The target is a three-helix bundle dimerization domain-containing protein from Arthrobacter, possibly one domain of it: MTGEDEARALVAVINNLSERFPEMPRPDIESVVAEEHGNLNGGPVRDYVPLLVEHAAKKRLTKLAAEVRVSGGLSSVLARKQPAVDNP

The starting binder is a nanobody, numbered sequentially along its chain: EVQLVESGGGLVQPGGSLRLSCAASGGTIFLDIMGWFRQAPGKEREFVAAIDSDSGTTAYADSVKGRFTISADNSKNTAYLQMNSLKPEDTAVYYCAKNDGNEFTDWGQGTLVTVSS

The two are predicted to dock like this:
Amino acid sequence: MTGEDEARALVAVINNLSERFPEMPRPDIESVVAEEHGNLNGGPVRDYVPLLVEHAAKKRLTKLAAEVRVSGGLSSVLARKQPAVDNP
Amino acid sequence: EVQLVESGGGLVQPGGSLRLSCAASGGTIFLDIMGWFRQAPGKEREFVAAIDSDSGTTAYADSVKGRFTISADNSKNTAYLQMNSLKPEDTAVYYCAKNDGNEFTDWGQGTLVTVSS
């Protein structure tokens, strides 16, 4: 798997997660995917990296989406993710 | 701790088909990643296929794309590898493995597949 193929697969991961979590802003999904992808850099077998990224991102987004539903808005989720200078 | 037991290996002619099974016990494969790897004599173990048992998303090594299909049946706690259009170079011991989100850490004992004319 080339770096271009891996990047295209990650775009597909983001698109799939956006469909699964419509209440989550796309930039938040992209941030989670980028973090999980960074955790897997340097591994020798790249063929299943996008699958591992999607799996890990899905777990995190499931929890975040549940918090959005309980709190009634995106501002609660974004406040939890933002630096301390913003009011939650 | 999960125990994985492969079955379905055997001798098959080129162009033939086999279906491997990986039965899990002592834990569930639901919400986990299941994979198949293989090791031919004198070679390093190589990735074959993986599936996210929840979403059904799959990944395949280039050498098996279009010929092999991985699947999972969560109700039977079992993963499968359907192998079609088998070639002599597919001869190997096939291992089932489970990934907890980090590494493939649980491995079966392996099942031998021999493709010989």

The site centres on target helix residues Y48, L51, L52, E54, H55 and K58, bordered by loop residues V45 and D47. The nanobody covers the hydrophobic part with I33, F47, A59 and F104, and meets the polar part with L31, D52, D54 and T57. All structures and binding effects described here are computed, not measured. Each trial mutates the nanobody and is compared with the incumbent, the best design so far.

Trial 1 makes T57->N in CDR2, where the threonine hydrogen-bonds to target E54. Predicted binding is about the same, and the starting design stays. Asparagine keeps the hydrogen bond, so the two small polar residues appear interchangeable here.

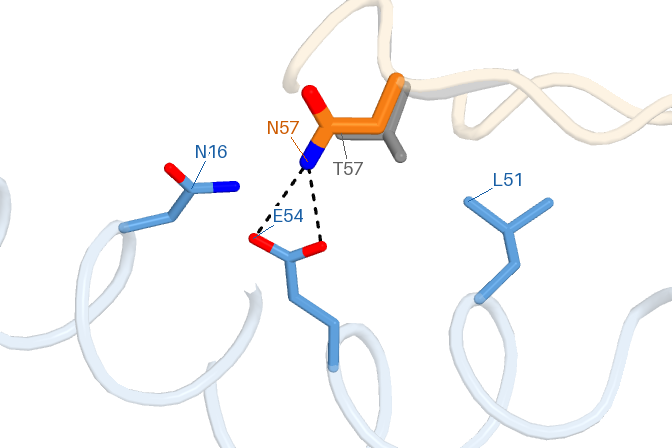
T57->N with target N16, L51 and E54, showing the old side chain in gray, the new one in orange and target residues in blue. Throughout, dashed lines are the polar contacts of just the one model drawn; some don't hold up in repeat predictions, and the text doesn't count them.

Trial 2 combines I33->R + D52->F. In CDR1, I33 rests against target L51, L52 and H55; in CDR2, D52 hydrogen-bonds to H55 and forms a salt bridge with K58. The variant is a far poorer predicted binder and is dropped. It cannot be placed reliably on the target. Putting a charge on the leucines and removing a polar anchor are both plausible causes.

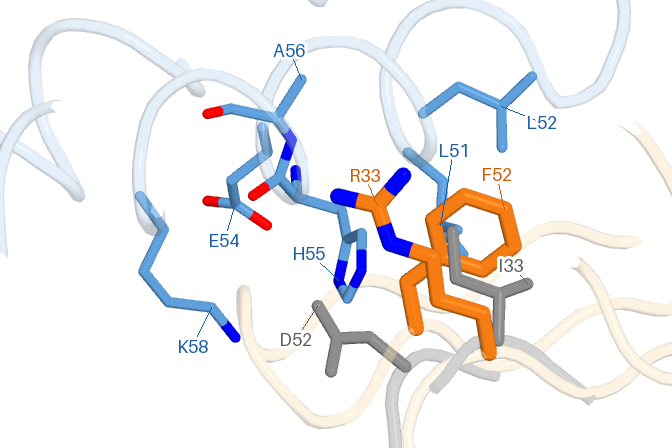
I33->R + D52->F laid onto the earlier design's pose, with target L51, L52, E54, H55, A56 and K58.

In trial 3, D54->W replaces a CDR2 aspartate that forms salt bridges with target R20 and K58. A poorer predicted binder results, and the incumbent stands. The binding geometry is uncertain, but a bulky, rigid ring may fit badly beside these basic residues.

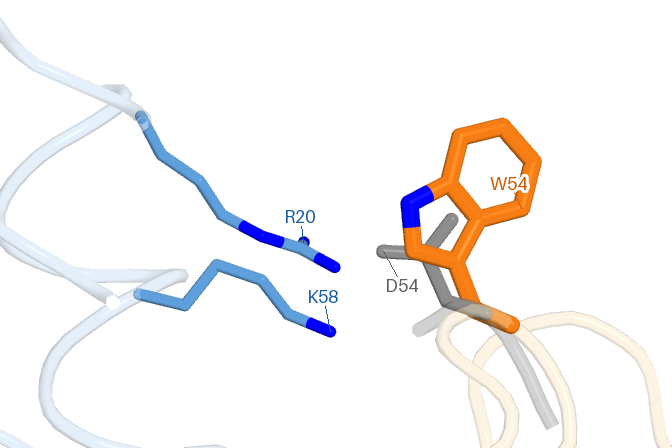
D54->W with target R20 and K58.

Trial 4 tests L31->Y + F104->I. The backbone of L31 in CDR1 hydrogen-bonds to target H55, and F104 in CDR3 lies against Y48. The pair gives a poorer predicted binder and is not kept. With no dependable model of the complex, the loss of aromatic contact with Y48 is only one possible explanation.

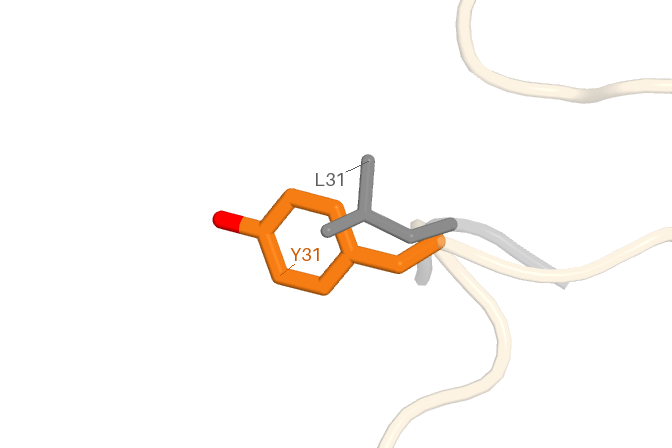
L31->Y, with no target residue close enough to be drawn.

Trial 5 introduces F30->S + N99->W. F30 in CDR1 has no consistent target contact, and N99 in CDR3 only grazes target L52. This is a better predicted binder and becomes the incumbent. W99 now presses against L52 and binder T57 reaches L51, although binder D54 loses its salt bridge with R20. S30 stays off the interface. Covering the leucine with a large ring is the likelier source of the gain, but neither mutation is tested alone.

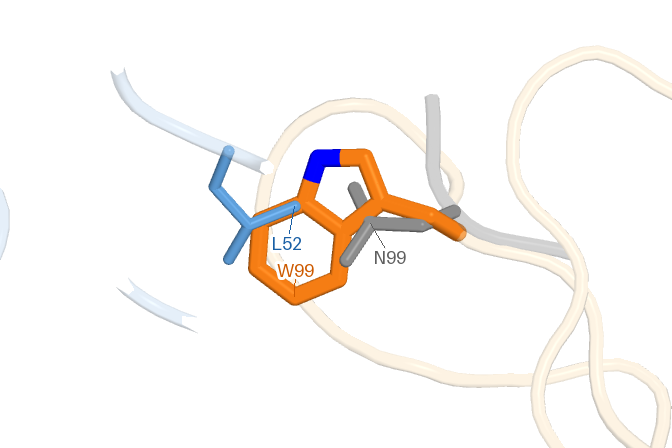
N99->W with target L52.

Trial 6 makes D54->M, at an aspartate that now only brushes target K58. Predicted binding hardly moves, so D54 is retained. Methionine is just as marginal a contact, while binder D52 loses its K58 salt bridge and settles against H55. A flexible chain may be easier to accommodate than the earlier tryptophan, though D54 also has less to lose in this background.

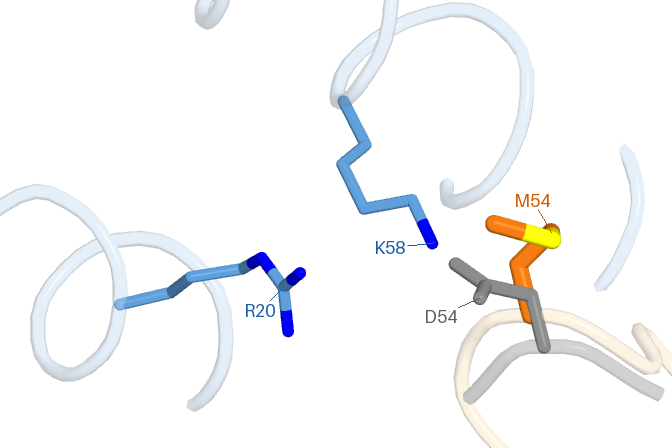
D54->M with target R20 and K58.

Trial 7 pairs D52->L + A59->G in CDR2. D52 touches target L51 and makes its polar bonds to H55 and K58, and A59 sits against Y48 and L51. The outcome is a far poorer predicted binder, which is discarded. The new leucine contacts L51, E54 and H55 but cannot form the aspartate's bonds. Glycine scarcely reaches L51, and binder F47 loses target V45. Both the polar anchoring and the hydrophobic fit probably suffer.

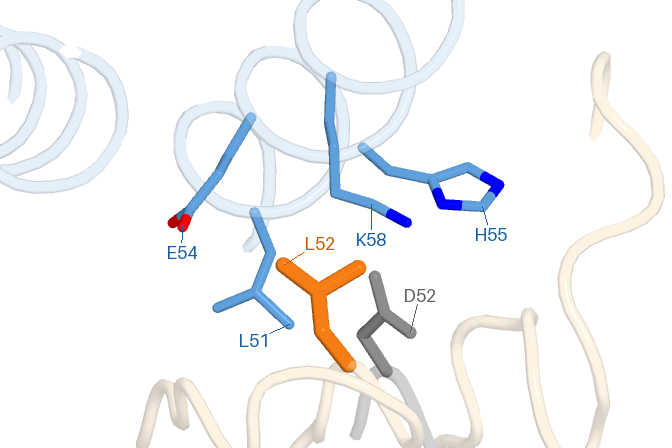
D52->L with target L51, E54, H55 and K58.

In trial 8, I33->F alters the side chain nestled among target L51, L52 and H55. It yields a poorer predicted binder, and the incumbent holds. Phenylalanine touches the same residues and binder D52 gains packing with H55, but binder T57 loses both L51 and its hydrogen bond to E54. The larger ring may push part of CDR2 away from the helix.

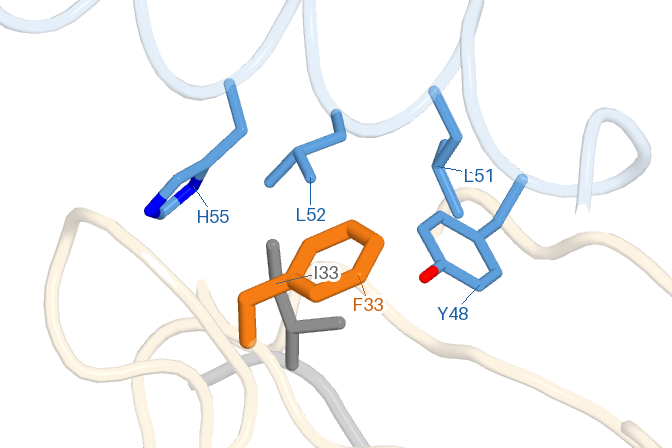
I33->F with target Y48, L51, L52 and H55.

Trial 9 makes I33->V, again replacing the isoleucine that contacts target L51, L52 and H55. The variant is a better predicted binder and takes over as incumbent. Valine keeps L51 and H55 but gives up L52, and the salt bridge from binder D54 to R20 returns. With W99 already covering L52, a smaller hydrophobic residue may let the loops seat more comfortably.

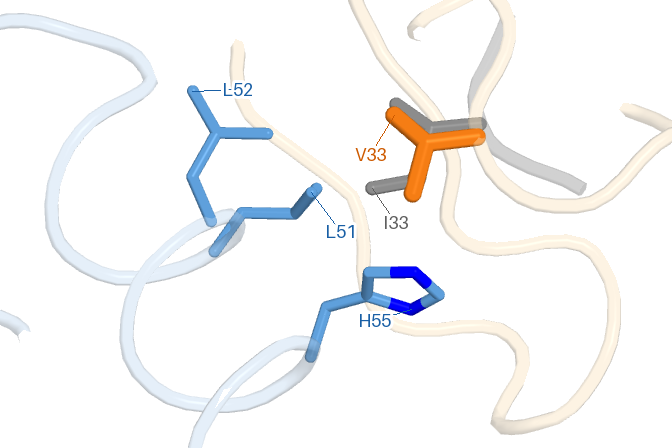
I33->V with target L51, L52 and H55.

Trial 10 combines V33->N + T58->I. V33 lies against target L51 and H55, while T58 in CDR2 makes only glancing contact with L51. Together they produce a far poorer predicted binder, and neither is adopted. No reliable binding mode emerges. A polar amide on a largely hydrophobic patch could be costly, but an effect of I58 cannot be excluded.

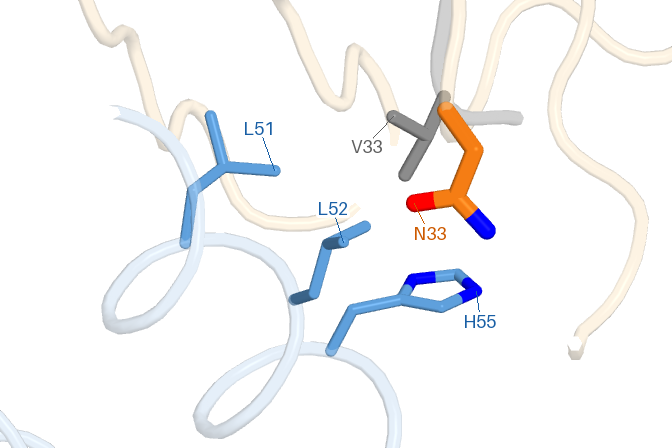
V33->N laid onto the earlier design's pose, with target L51, L52 and H55.

Trial 11 applies I51->T + T57->V in CDR2. Binder I51 just reaches target L51, and T57 contacts L51 and hydrogen-bonds to E54. Predicted binding is essentially unchanged, leaving the incumbent in place. T51 remains peripheral, and V57 keeps the L51 contact without the hydrogen bond, which suggests that this bond is dispensable.

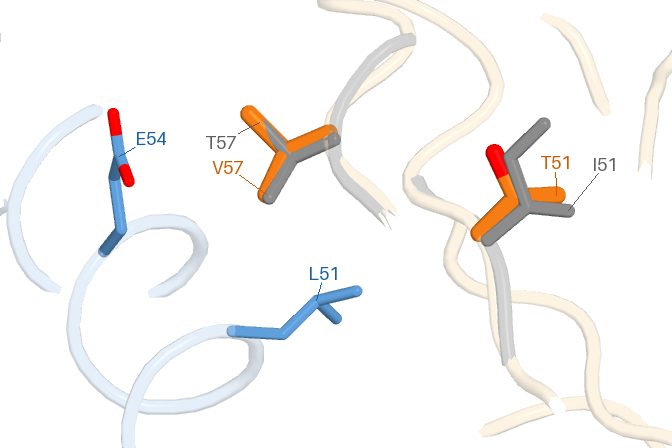
I51->T + T57->V with target L51 and E54.

Trial 12 tests V33->S + A50->W, changing the valine against target L51 and H55 and a CDR2 alanine that skims Y48 and L51. A far poorer predicted binder emerges and is set aside. Its position on the target is unresolved. Serine offers little hydrophobic surface and tryptophan may overfill the space near Y48; either could be responsible.

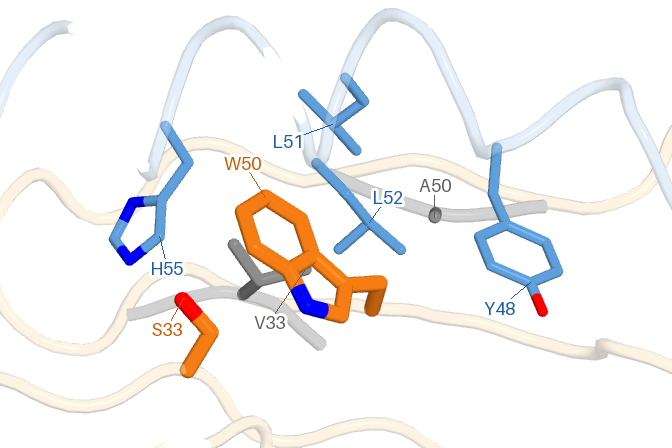
V33->S + A50->W with target Y48, L51, L52 and H55.

Trial 13 makes L31->E + T57->N. L31 by now has no persistent target contact, while T57 touches target L51 and hydrogen-bonds to E54. The pair is a better predicted binder, and both mutations carry forward. N57 preserves the threonine's contacts, E31 lightly touches H55, and binder D54 loses R20. These contacts do not explain the gain. The neutral result of T57->N in trial 1 points toward E31, but comes from a different background.

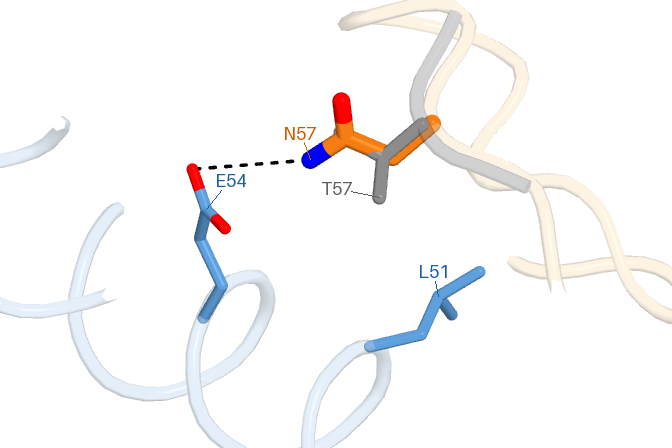
T57->N with target L51 and E54.

Trial 14 makes V33->I + W99->N, restoring the starting residues at both positions. In the incumbent, V33 contacts target L51, L52 and H55, and W99 covers L40 and L52. The variant is a far poorer predicted binder and is rejected. I33 keeps the valine's partners, but N99 only grazes L52, and binder N57 and A59 both lose L51. The E31 backbone gains a hydrogen bond to H55. The result fits a role for the tryptophan, although trial 9 suggests that isoleucine shares the cost.

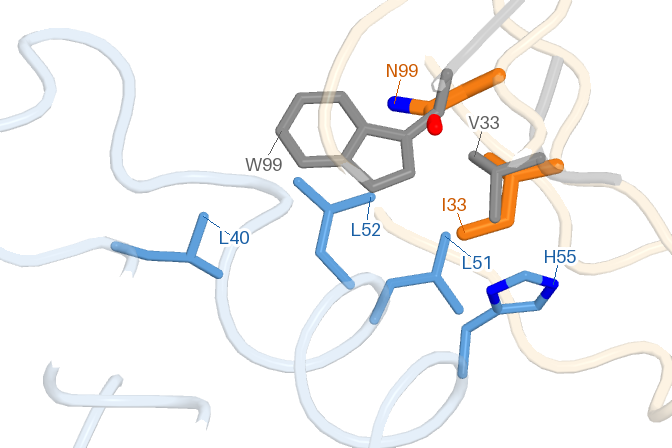
V33->I + W99->N with target L40, L51, L52 and H55.

In trial 15, M34->I changes a CDR1 residue with no regular target contact. The variant is neither a better nor a poorer predicted binder, so methionine stays. Isoleucine is likewise off the interface, which probably explains the lack of effect.

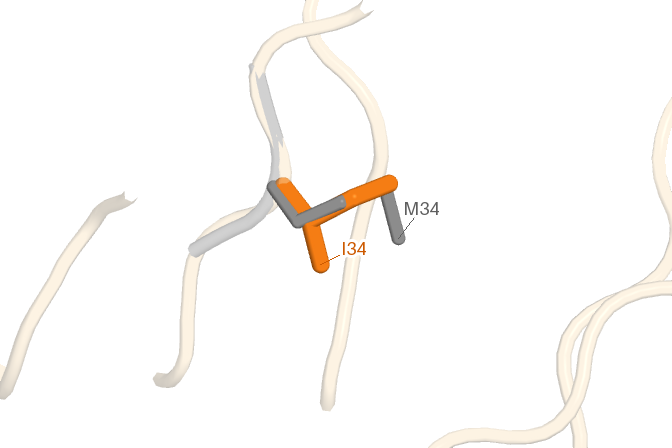
M34->I, with no target residue near enough to be drawn.

Trial 16 makes S55->D in CDR2, where the serine is in slight contact with target K58. Predicted binding stays level, and the incumbent is retained. The aspartate forms a salt bridge with K58 but also sits near the like charge of target E54, and binder N57 loses L51. These effects may cancel.

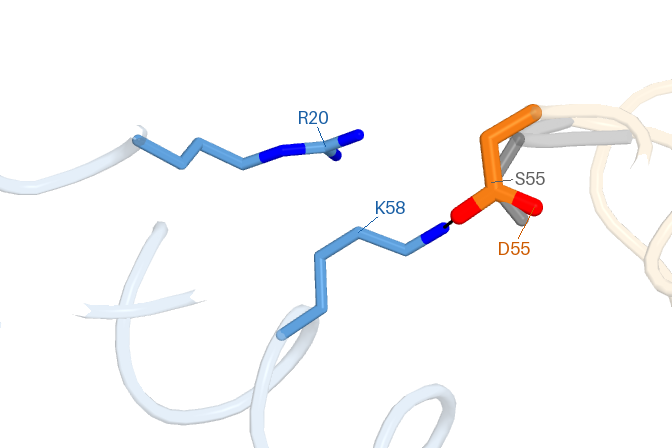
S55->D with target R20 and K58.

The best design, from trial 13, carries F30->S + L31->E + I33->V + T57->N + N99->W. It is a far better predicted binder than the start, and its interface is modelled with confidence: EVQLVESGGGLVQPGGSLRLSCAASGGTISEDVMGWFRQAPGKEREFVAAIDSDSGNTAYADSVKGRFTISADNSKNTAYLQMNSLKPEDTAVYYCAKWDGNEFTDWGQGTLVTVSS

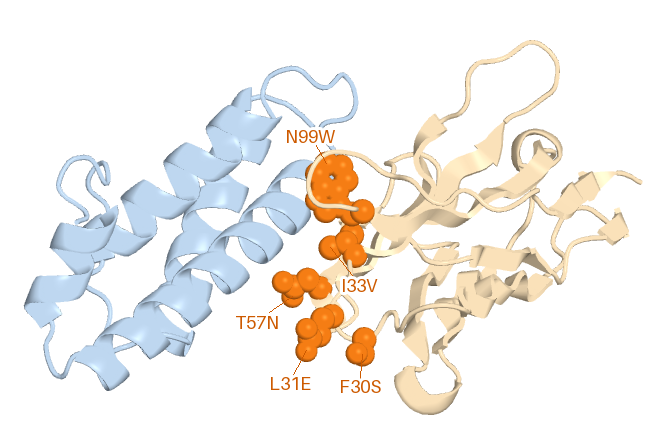
The final complex, with the target in pale blue, the binder in pale orange and side chains that differ from the start as orange spheres.

For this target, the predictions favor close hydrophobic coverage of the helix with a polar anchor beside it. Binder position 33 suits a small aliphatic residue against target L51, L52 and H55, with valine ahead of isoleucine and phenylalanine behind both. Position 99 appears to want a large aromatic over L40 and L52. Binder F37, F47 and F104 surround target Y48, with F47 also reaching V45 and D47, and the small A59 fits against Y48 and L51. Binder D52 provides the anchor to H55 and K58.

The edge is more permissive: position 57 accepts threonine, asparagine or valine, and the added salt bridge from position 55 brings no predicted gain. The predictions disfavor bulky rings at 33 and 54. On the weaker evidence of paired mutations, they also disfavor polar or charged residues at 33, hydrophobic replacements for D52, tryptophan at 50, and smaller side chains at 59, 99 and 104.